The surface this nanobody covers is a mostly greasy patch, made of helical stretches and neighbouring loops and edged with arginines. It belongs to the cytotoxic translational repressor of a toxin-antitoxin stability system from Comamonadaceae.

Target sequence: MAGGFRVVGRTDRFKKDFARLDAQQQQAVLECIRDLALNPIPTVRRYHCVSNKRPKVYSLDVFPNHSYKMTIQIEGSDVTLRRVGTHKSIDGNP

Starting nanobody: QVQLQESGGGLVQPGGSLRLSCAASGSSISNMFVGWYRQAPGKQREQVATILGNILEVYADSVKGRFTISRDNAKNTVYLQMNSLKPEDTAVYYCNAIEFTRSGGIGESWGQGTQVTVSS

Structure prediction before any mutation:
Amino acid sequence: MAGGFRVVGRTDRFKKDFARLDAQQQQAVLECIRDLALNPIPTVRRYHCVSNKRPKVYSLDVFPNHSYKMTIQIEGSDVTLRRVGTHKSIDGNP
Amino acid sequence: QVQLQESGGGLVQPGGSLRLSCAASGSSISNMFVGWYRQAPGKQREQVATILGNILEVYADSVKGRFTISRDNAKNTVYLQMNSLKPEDTAVYYCNAIEFTRSGGIGESWGQGTQVTVSS
Repeated sequence: MAGGFRVVGRTDRFKKDFARLDAQQQQAVLECIRDLALNPIPTVRRYHCVSNKRPKVYSLDVFPNHSYKMTIQIEGSDVTLRRVGTHKSIDGNP
Repeated sequence: QVQLQESGGGLVQPGGSLRLSCAASGSSISNMFVGWYRQAPGKQREQVATILGNILEVYADSVKGRFTISRDNAKNTVYLQMNSLKPEDTAVYYCNAIEFTRSGGIGESWGQGTQVTVSS
């Protein structure tokens, strides 16, 4: 359903989360970010809303095994990257 | 469609430095993924460094701390500063750009490559 997004920024928390990842994980995150521009976003990403407040927050899977998630906030077609990490850490504070 | 031209390669001694440039024309690189890849003879092309706007920079483990990717939007150019060069850095270095389209597609462009040789 959703896609064709433009990444315009990231939170300071995302920068810290990203820096803790190893190179393979960081590369997977770049691929996940790239998939946000596709329309529709590939179903393997399991793109879904996790907060419909303001700002709206969505989650995507970084790996097919669902071990890591990336969260984004959306305003129109503009995306800000919020968090990346294990599903446990992200589910408690997306 | 963006078109890419690499420059700055050459022969350098171990421990030396080079700065590669990737000049883009046809479109602004300010919101593209622009990256450097390298390929040594007989090996697969590997990612070296990627920059997404002013948002993220990613490096291969083998170059972290030695290479720095940067961009100059006014010149529509991305740079790779390569310090503490080692013989294993010898390769053809390619610039790659991936642009996001508003229609939900991806455009990908490659440069022709520039040779870097690190040798005594």

Residues are numbered sequentially along each chain, with no antibody numbering scheme. Every structure and binding outcome here is computed, and none has been measured. Each variant is compared with the working design, the best one up to that point.

Does binding survive L56F in CDR2 and G104M in CDR3 intact?

Prediction: No, it weakens. In the starting design, the binder's L56 rests against the target's F14 and F18, while G104 forms a backbone hydrogen bond with the target's N39. The variant has no reliable pose, so its contacts can't be read. Both edits add bulk, and either could be crowding the interface.

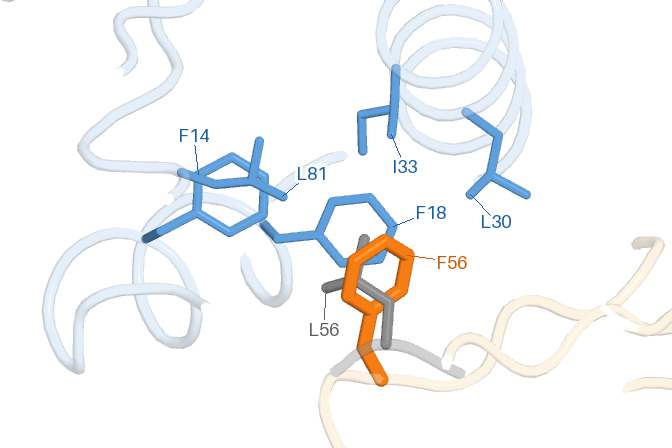
L56F among target residues F14, F18, L30, I33 and L81, with the old side chain gray, the new one orange and the target's residues blue. Each close-up shows one of several predicted models, with close polar atoms joined by dashes; the text goes by what most predictions agree on, which may be fewer bonds.

Which direction does affinity move with I98E and R102E, both in CDR3?

Prediction: Nowhere; it stays about level. E98 makes a salt bridge with the target's R34, which isoleucine only grazed, and R102E removes a positive charge from beside the target's R6. Both look helpful, but the binder's I55 loses touch with the target's V7 and V8, which may cancel the benefit.

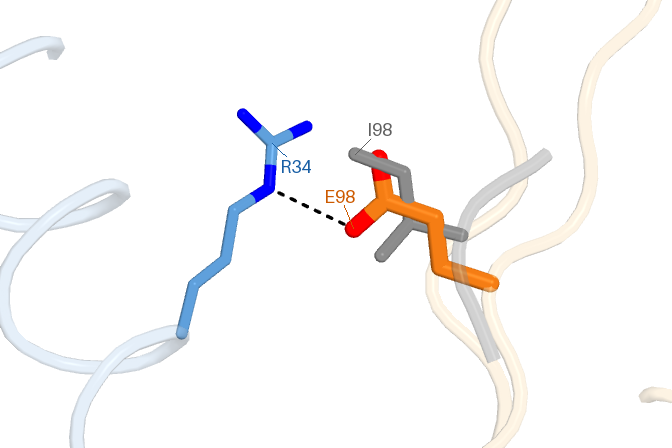
I98E beside the target's R34.

Do F100L and I106T in CDR3 render the binder less effective?

Prediction: No, it is about equally effective. F100 lies against the target's A37, whereas leucine leans on R34. Threonine gives up I106's contact with the target's L38, and the backbone bond from G104 to N39 goes too. Neither lost contact seems essential in this pose.

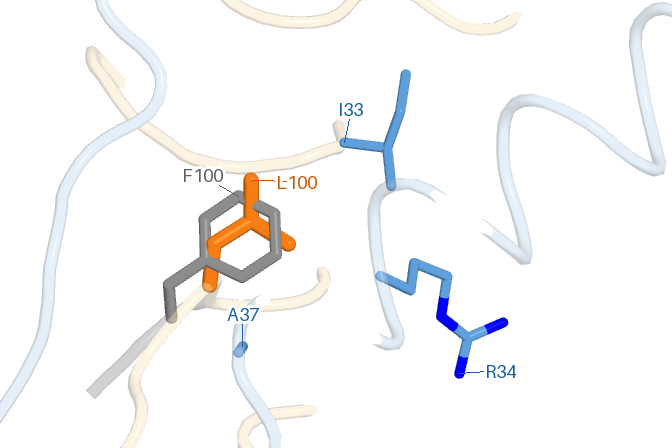
F100L with target residues I33, R34 and A37.

Does T101V in CDR3 weaken binding?

Prediction: No, binding looks essentially unaffected. The edit swaps a hydroxyl for a methyl, and neither side chain keeps steady contact with the target. G104's bond to the target's N39 disappears again at no apparent cost.

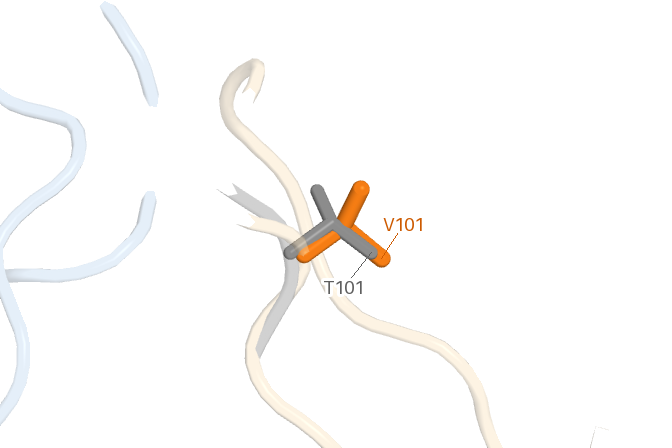
T101V, with no target residue close enough to draw.

How would binding shift if the binder took on L56V in CDR2 and S103Y in CDR3?

Prediction: It would likely weaken. No dependable pose emerges. Valine may be too short to reach the target's F14 and F18 as leucine does, or tyrosine may be too large where serine just brushed the target's N39. The pair leaves the cause open.

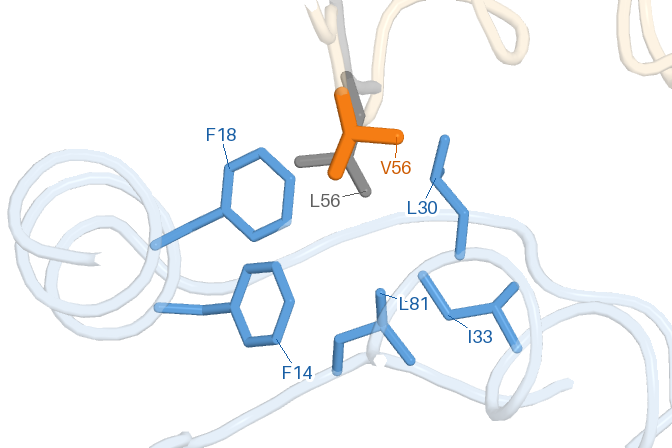
L56V among target residues F14, F18, L30, I33 and L81.

Does binding come through I55Y in CDR2 and G104I in CDR3 intact?

Prediction: No, it weakens. The binder's I55 normally lies along the target's loop from V7 to R10, but this variant can't be placed with confidence. A ring may fit that loop poorly, and a branched residue at 104 restricts a backbone that glycine leaves flexible. Either could be responsible.

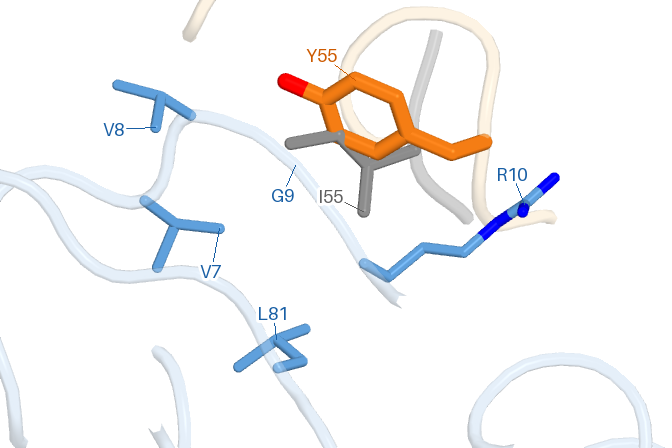
I55Y with target residues V7, V8, G9, R10 and L81.

Which way does affinity move with I55K in CDR2 and I106T in CDR3?

Prediction: Downward. Again the pose is uncertain. I106T was tolerated alongside F100L, so suspicion falls on the lysine, though it isn't tested alone. It would put a positive charge on a largely nonpolar stretch, close to the target's R10.

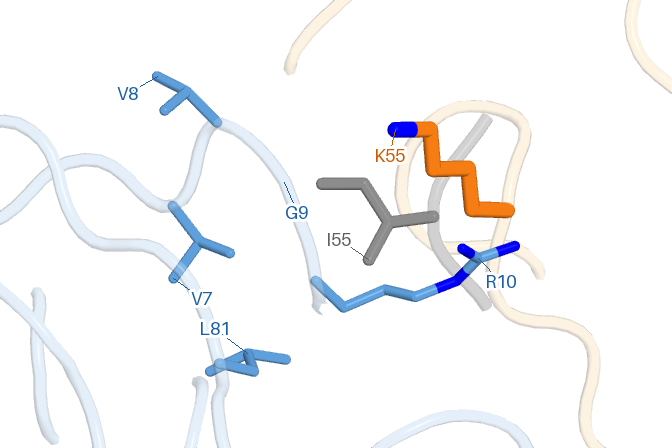
I55K, laid onto the earlier design's pose, with target residues V7, V8, G9, R10 and L81.

Do N31G in CDR1 and I98V in CDR3 make the binder less effective?

Prediction: No, it does about as well. Position 31 has no lasting target contact with either residue, and valine loses only I98's glancing touch on the target's R34. The working design is still the starting sequence.

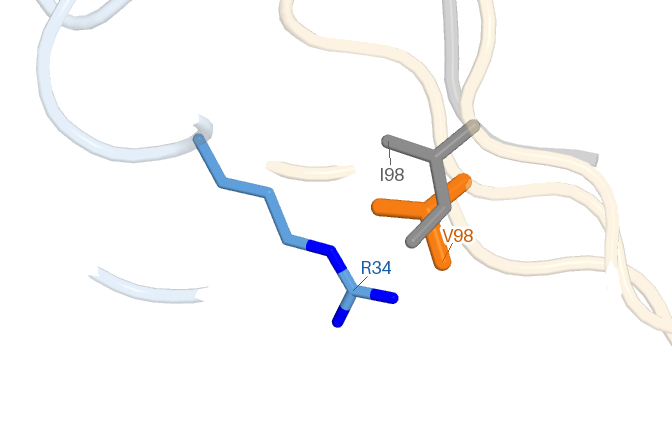
I98V near the target's R34.

Does F33M in CDR1 weaken binding?

Prediction: No, it strengthens it. The binder's F33 sits on the target's L30 and I33, while methionine keeps L30 and reaches R34. Other binder residues settle in as well: N31 against the target's R6, L52 against V7 and F100 against I33, although G104's bond to N39 is lost. A flexible, still greasy side chain may let the surrounding loops seat better than a rigid ring does. F33M joins the working design.

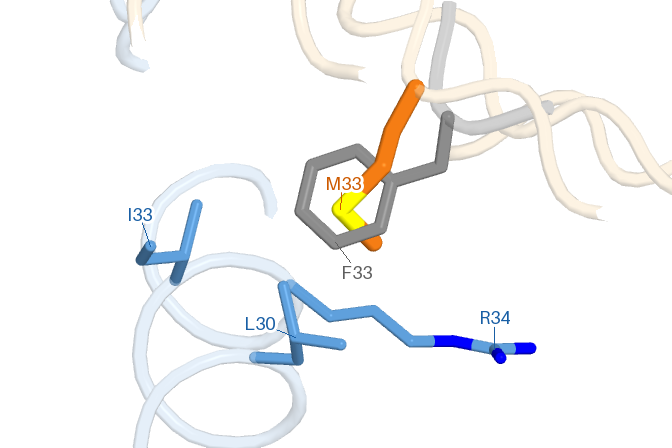
F33M with target residues L30, I33 and R34.

How would binding shift with L56Y in CDR2?

Prediction: It would likely weaken a great deal. Leucine nestles against the target's F18, and tyrosine leaves the binder without a credible pose. This edit comes alone, so the loss belongs to position 56. Together with the phenylalanine and valine variants, it suggests a hydrophobic spot sized for leucine.

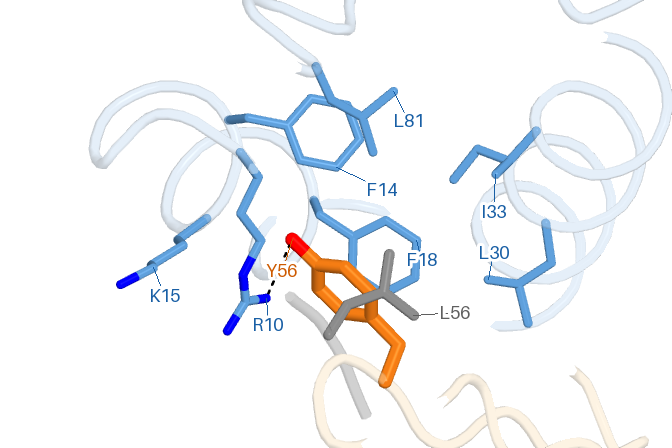
L56Y among target residues R10, F14, K15, F18, L30, I33 and L81.

Does binding survive N54D in CDR2 and I106E in CDR3 intact?

Prediction: Yes, and it improves. N54 only skims the target's R10 and I106 its L38, and neither new residue makes a steady contact. The contacts therefore don't explain the gain, although added negative charge could suit a site edged with arginines. Both edits are carried forward.

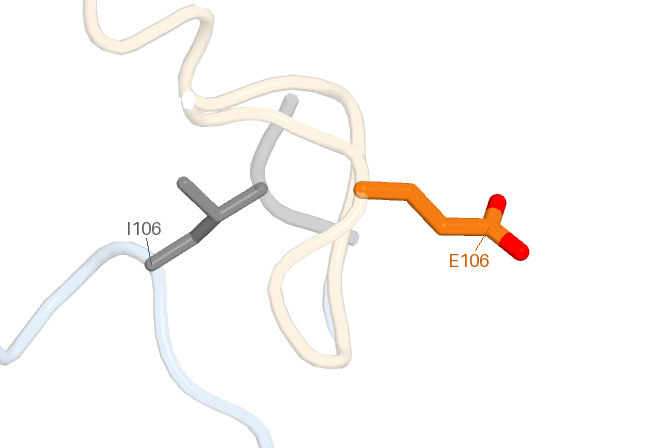
I106E, with the old binder laid onto the new pose and no target residue close enough to draw.

Which direction does affinity move with N96Q and I98Q in CDR3?

Prediction: Downward. In the working design, N96 hydrogen-bonds to the target's R34 and I98 lies against it. Q98 keeps that contact and takes over the hydrogen bonding, while Q96 hardly reaches the arginine. The binder's Q47 and F100 lose the target's L30 and L36, while its D61 and F100 gain A23 and R6. Trading hydrophobic partners for these may be a poor exchange, but neither edit can be singled out.

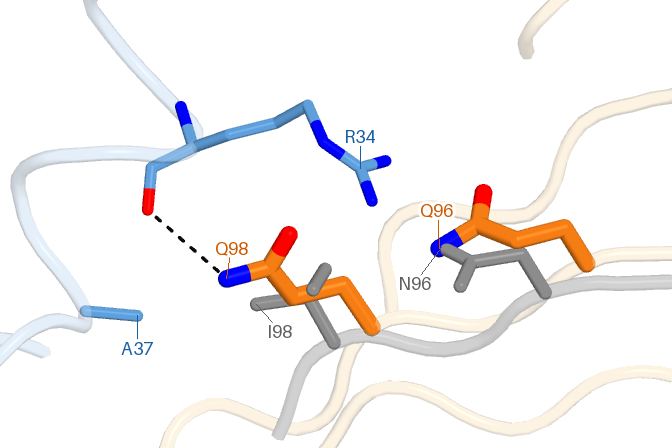
I98Q and N96Q with target residues R34 and A37.

Do L52Y in CDR2 and T101L in CDR3 render the binder less effective?

Prediction: No, more effective. L52 by now makes only slight contact with the target's V7 and I33. Tyrosine presses against both and hydrogen-bonds to the V7 backbone, plausibly filling spare room. L101 just brushes the target's R6, and T101's backbone bond to F5 is gone.

The whole pose shifts. The binder's L56, V58 and F100 gain the target's L30, Q27 and R6 respectively, while its Y37 and N96 lose their hydrogen bonds to R34 and its Q47 leaves L30. The two edits share the credit, and both enter the working design.

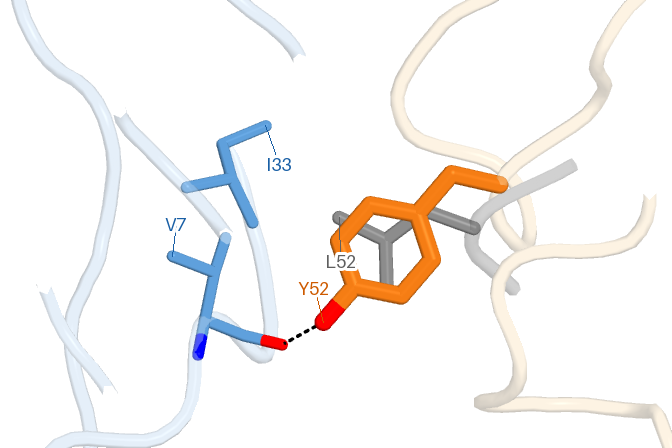
L52Y with target residues V7 and I33.

Does G104A in CDR3 weaken binding?

Prediction: Yes, by a wide margin. Glycine only grazes the target's G4 and A37, and alanine makes no steady contact, but the effects spread along the loop. The binder's G105 loses its backbone bond to the target's A37, F100 leaves I33 and R102 leaves R6. The loop probably needs a shape that glycine allows, which would also fit the earlier variants with methionine and isoleucine here.

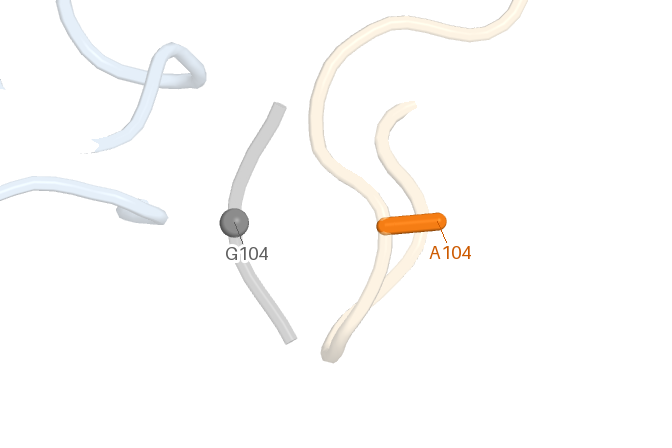
G104A, with the old binder laid onto the new pose and no target residue close enough to draw.

How would binding shift if the binder took on F100P in CDR3?

Prediction: It would probably weaken sharply. F100 now spans the target's R6, I33, R34 and A37, whereas proline only skims F5 and A37. The binder's E106 also loses a salt bridge it has acquired with R34, and V58 and R102 part from the target's Q27 and R6. Leucine was tolerated in an earlier design, so the cause may be lost bulk and a stiffened backbone more than the missing aromatic ring.

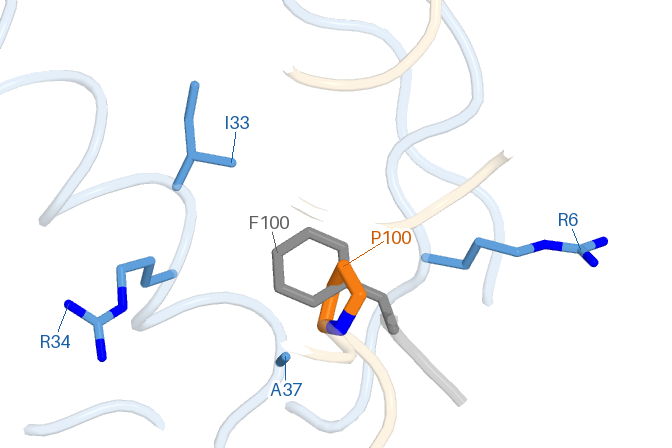
F100P with target residues R6, I33, R34 and A37.

Does binding survive Y52F in CDR2 and E106Y in CDR3 intact?

Prediction: Yes, and it improves. F52 stays against the target's V7 and I33 without tyrosine's hydrogen bond, and Y106 lies against the target's R34 in place of the salt bridge. An aromatic ring can be a good partner for arginine's flat, charged end. Neither polar link appears necessary, though the gain can't be assigned to one edit. Both are kept.

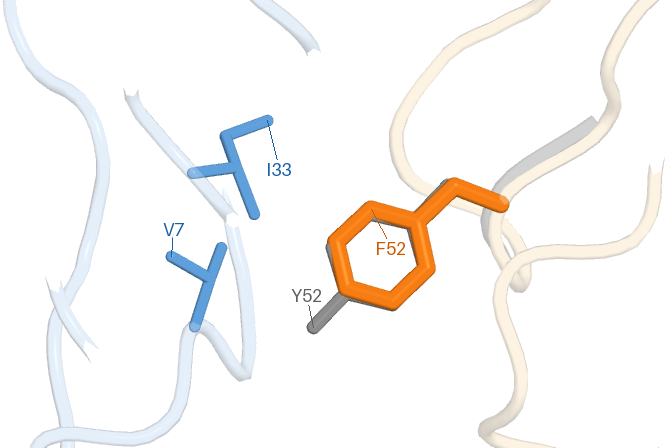
Y52F with target residues V7 and I33.

That variant is the best overall, with a confidently modelled interface and far better predicted binding than the start. It differs from the starting nanobody by F33M, L52F, N54D, T101L and I106Y.

Final nanobody: QVQLQESGGGLVQPGGSLRLSCAASGSSISNMMVGWYRQAPGKQREQVATIFGDILEVYADSVKGRFTISRDNAKNTVYLQMNSLKPEDTAVYYCNAIEFLRSGGYGESWGQGTQVTVSS

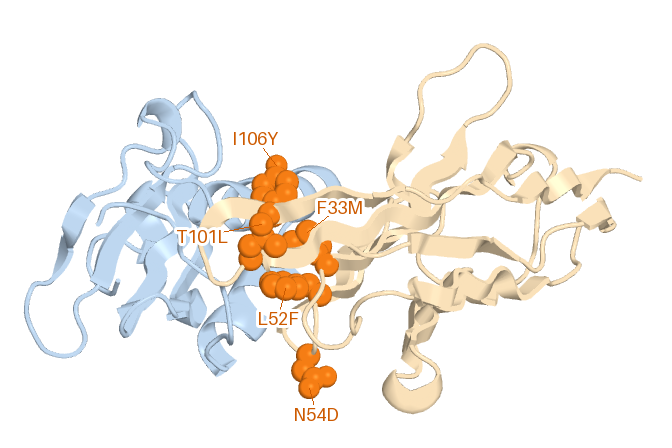
The whole final complex, with the target pale blue, the binder pale orange and the side chains that differ from the start as orange spheres.

For this target, the predictions favor well-fitted hydrophobic side chains. In CDR2, that means an aromatic ring at 52 against the target's V7 and I33, isoleucine at 55 along V7 to R10, and leucine at 56 against F18 and L30, with T50 and V58 also covering L30. In CDR1, flexible methionine at 33 is preferred to phenylalanine over the target's L30 and I33.

In CDR3, they favor a large hydrophobic residue at 100 spanning the target's R6, I33, R34 and A37, with I98 and Y106 against R34. Glycine at 104 seems to let G105 reach the target's A37 backbone.

The edits to avoid most clearly are tyrosine at 56, proline at 100 and even alanine at 104. Other sizes at 56, lysine or tyrosine at 55, and glutamines at 96 and 98 are also suspect, though they appear only in paired edits. A new salt bridge or hydrogen bond to the target's R34 is no guarantee of better predicted binding, particularly when hydrophobic contacts are lost elsewhere.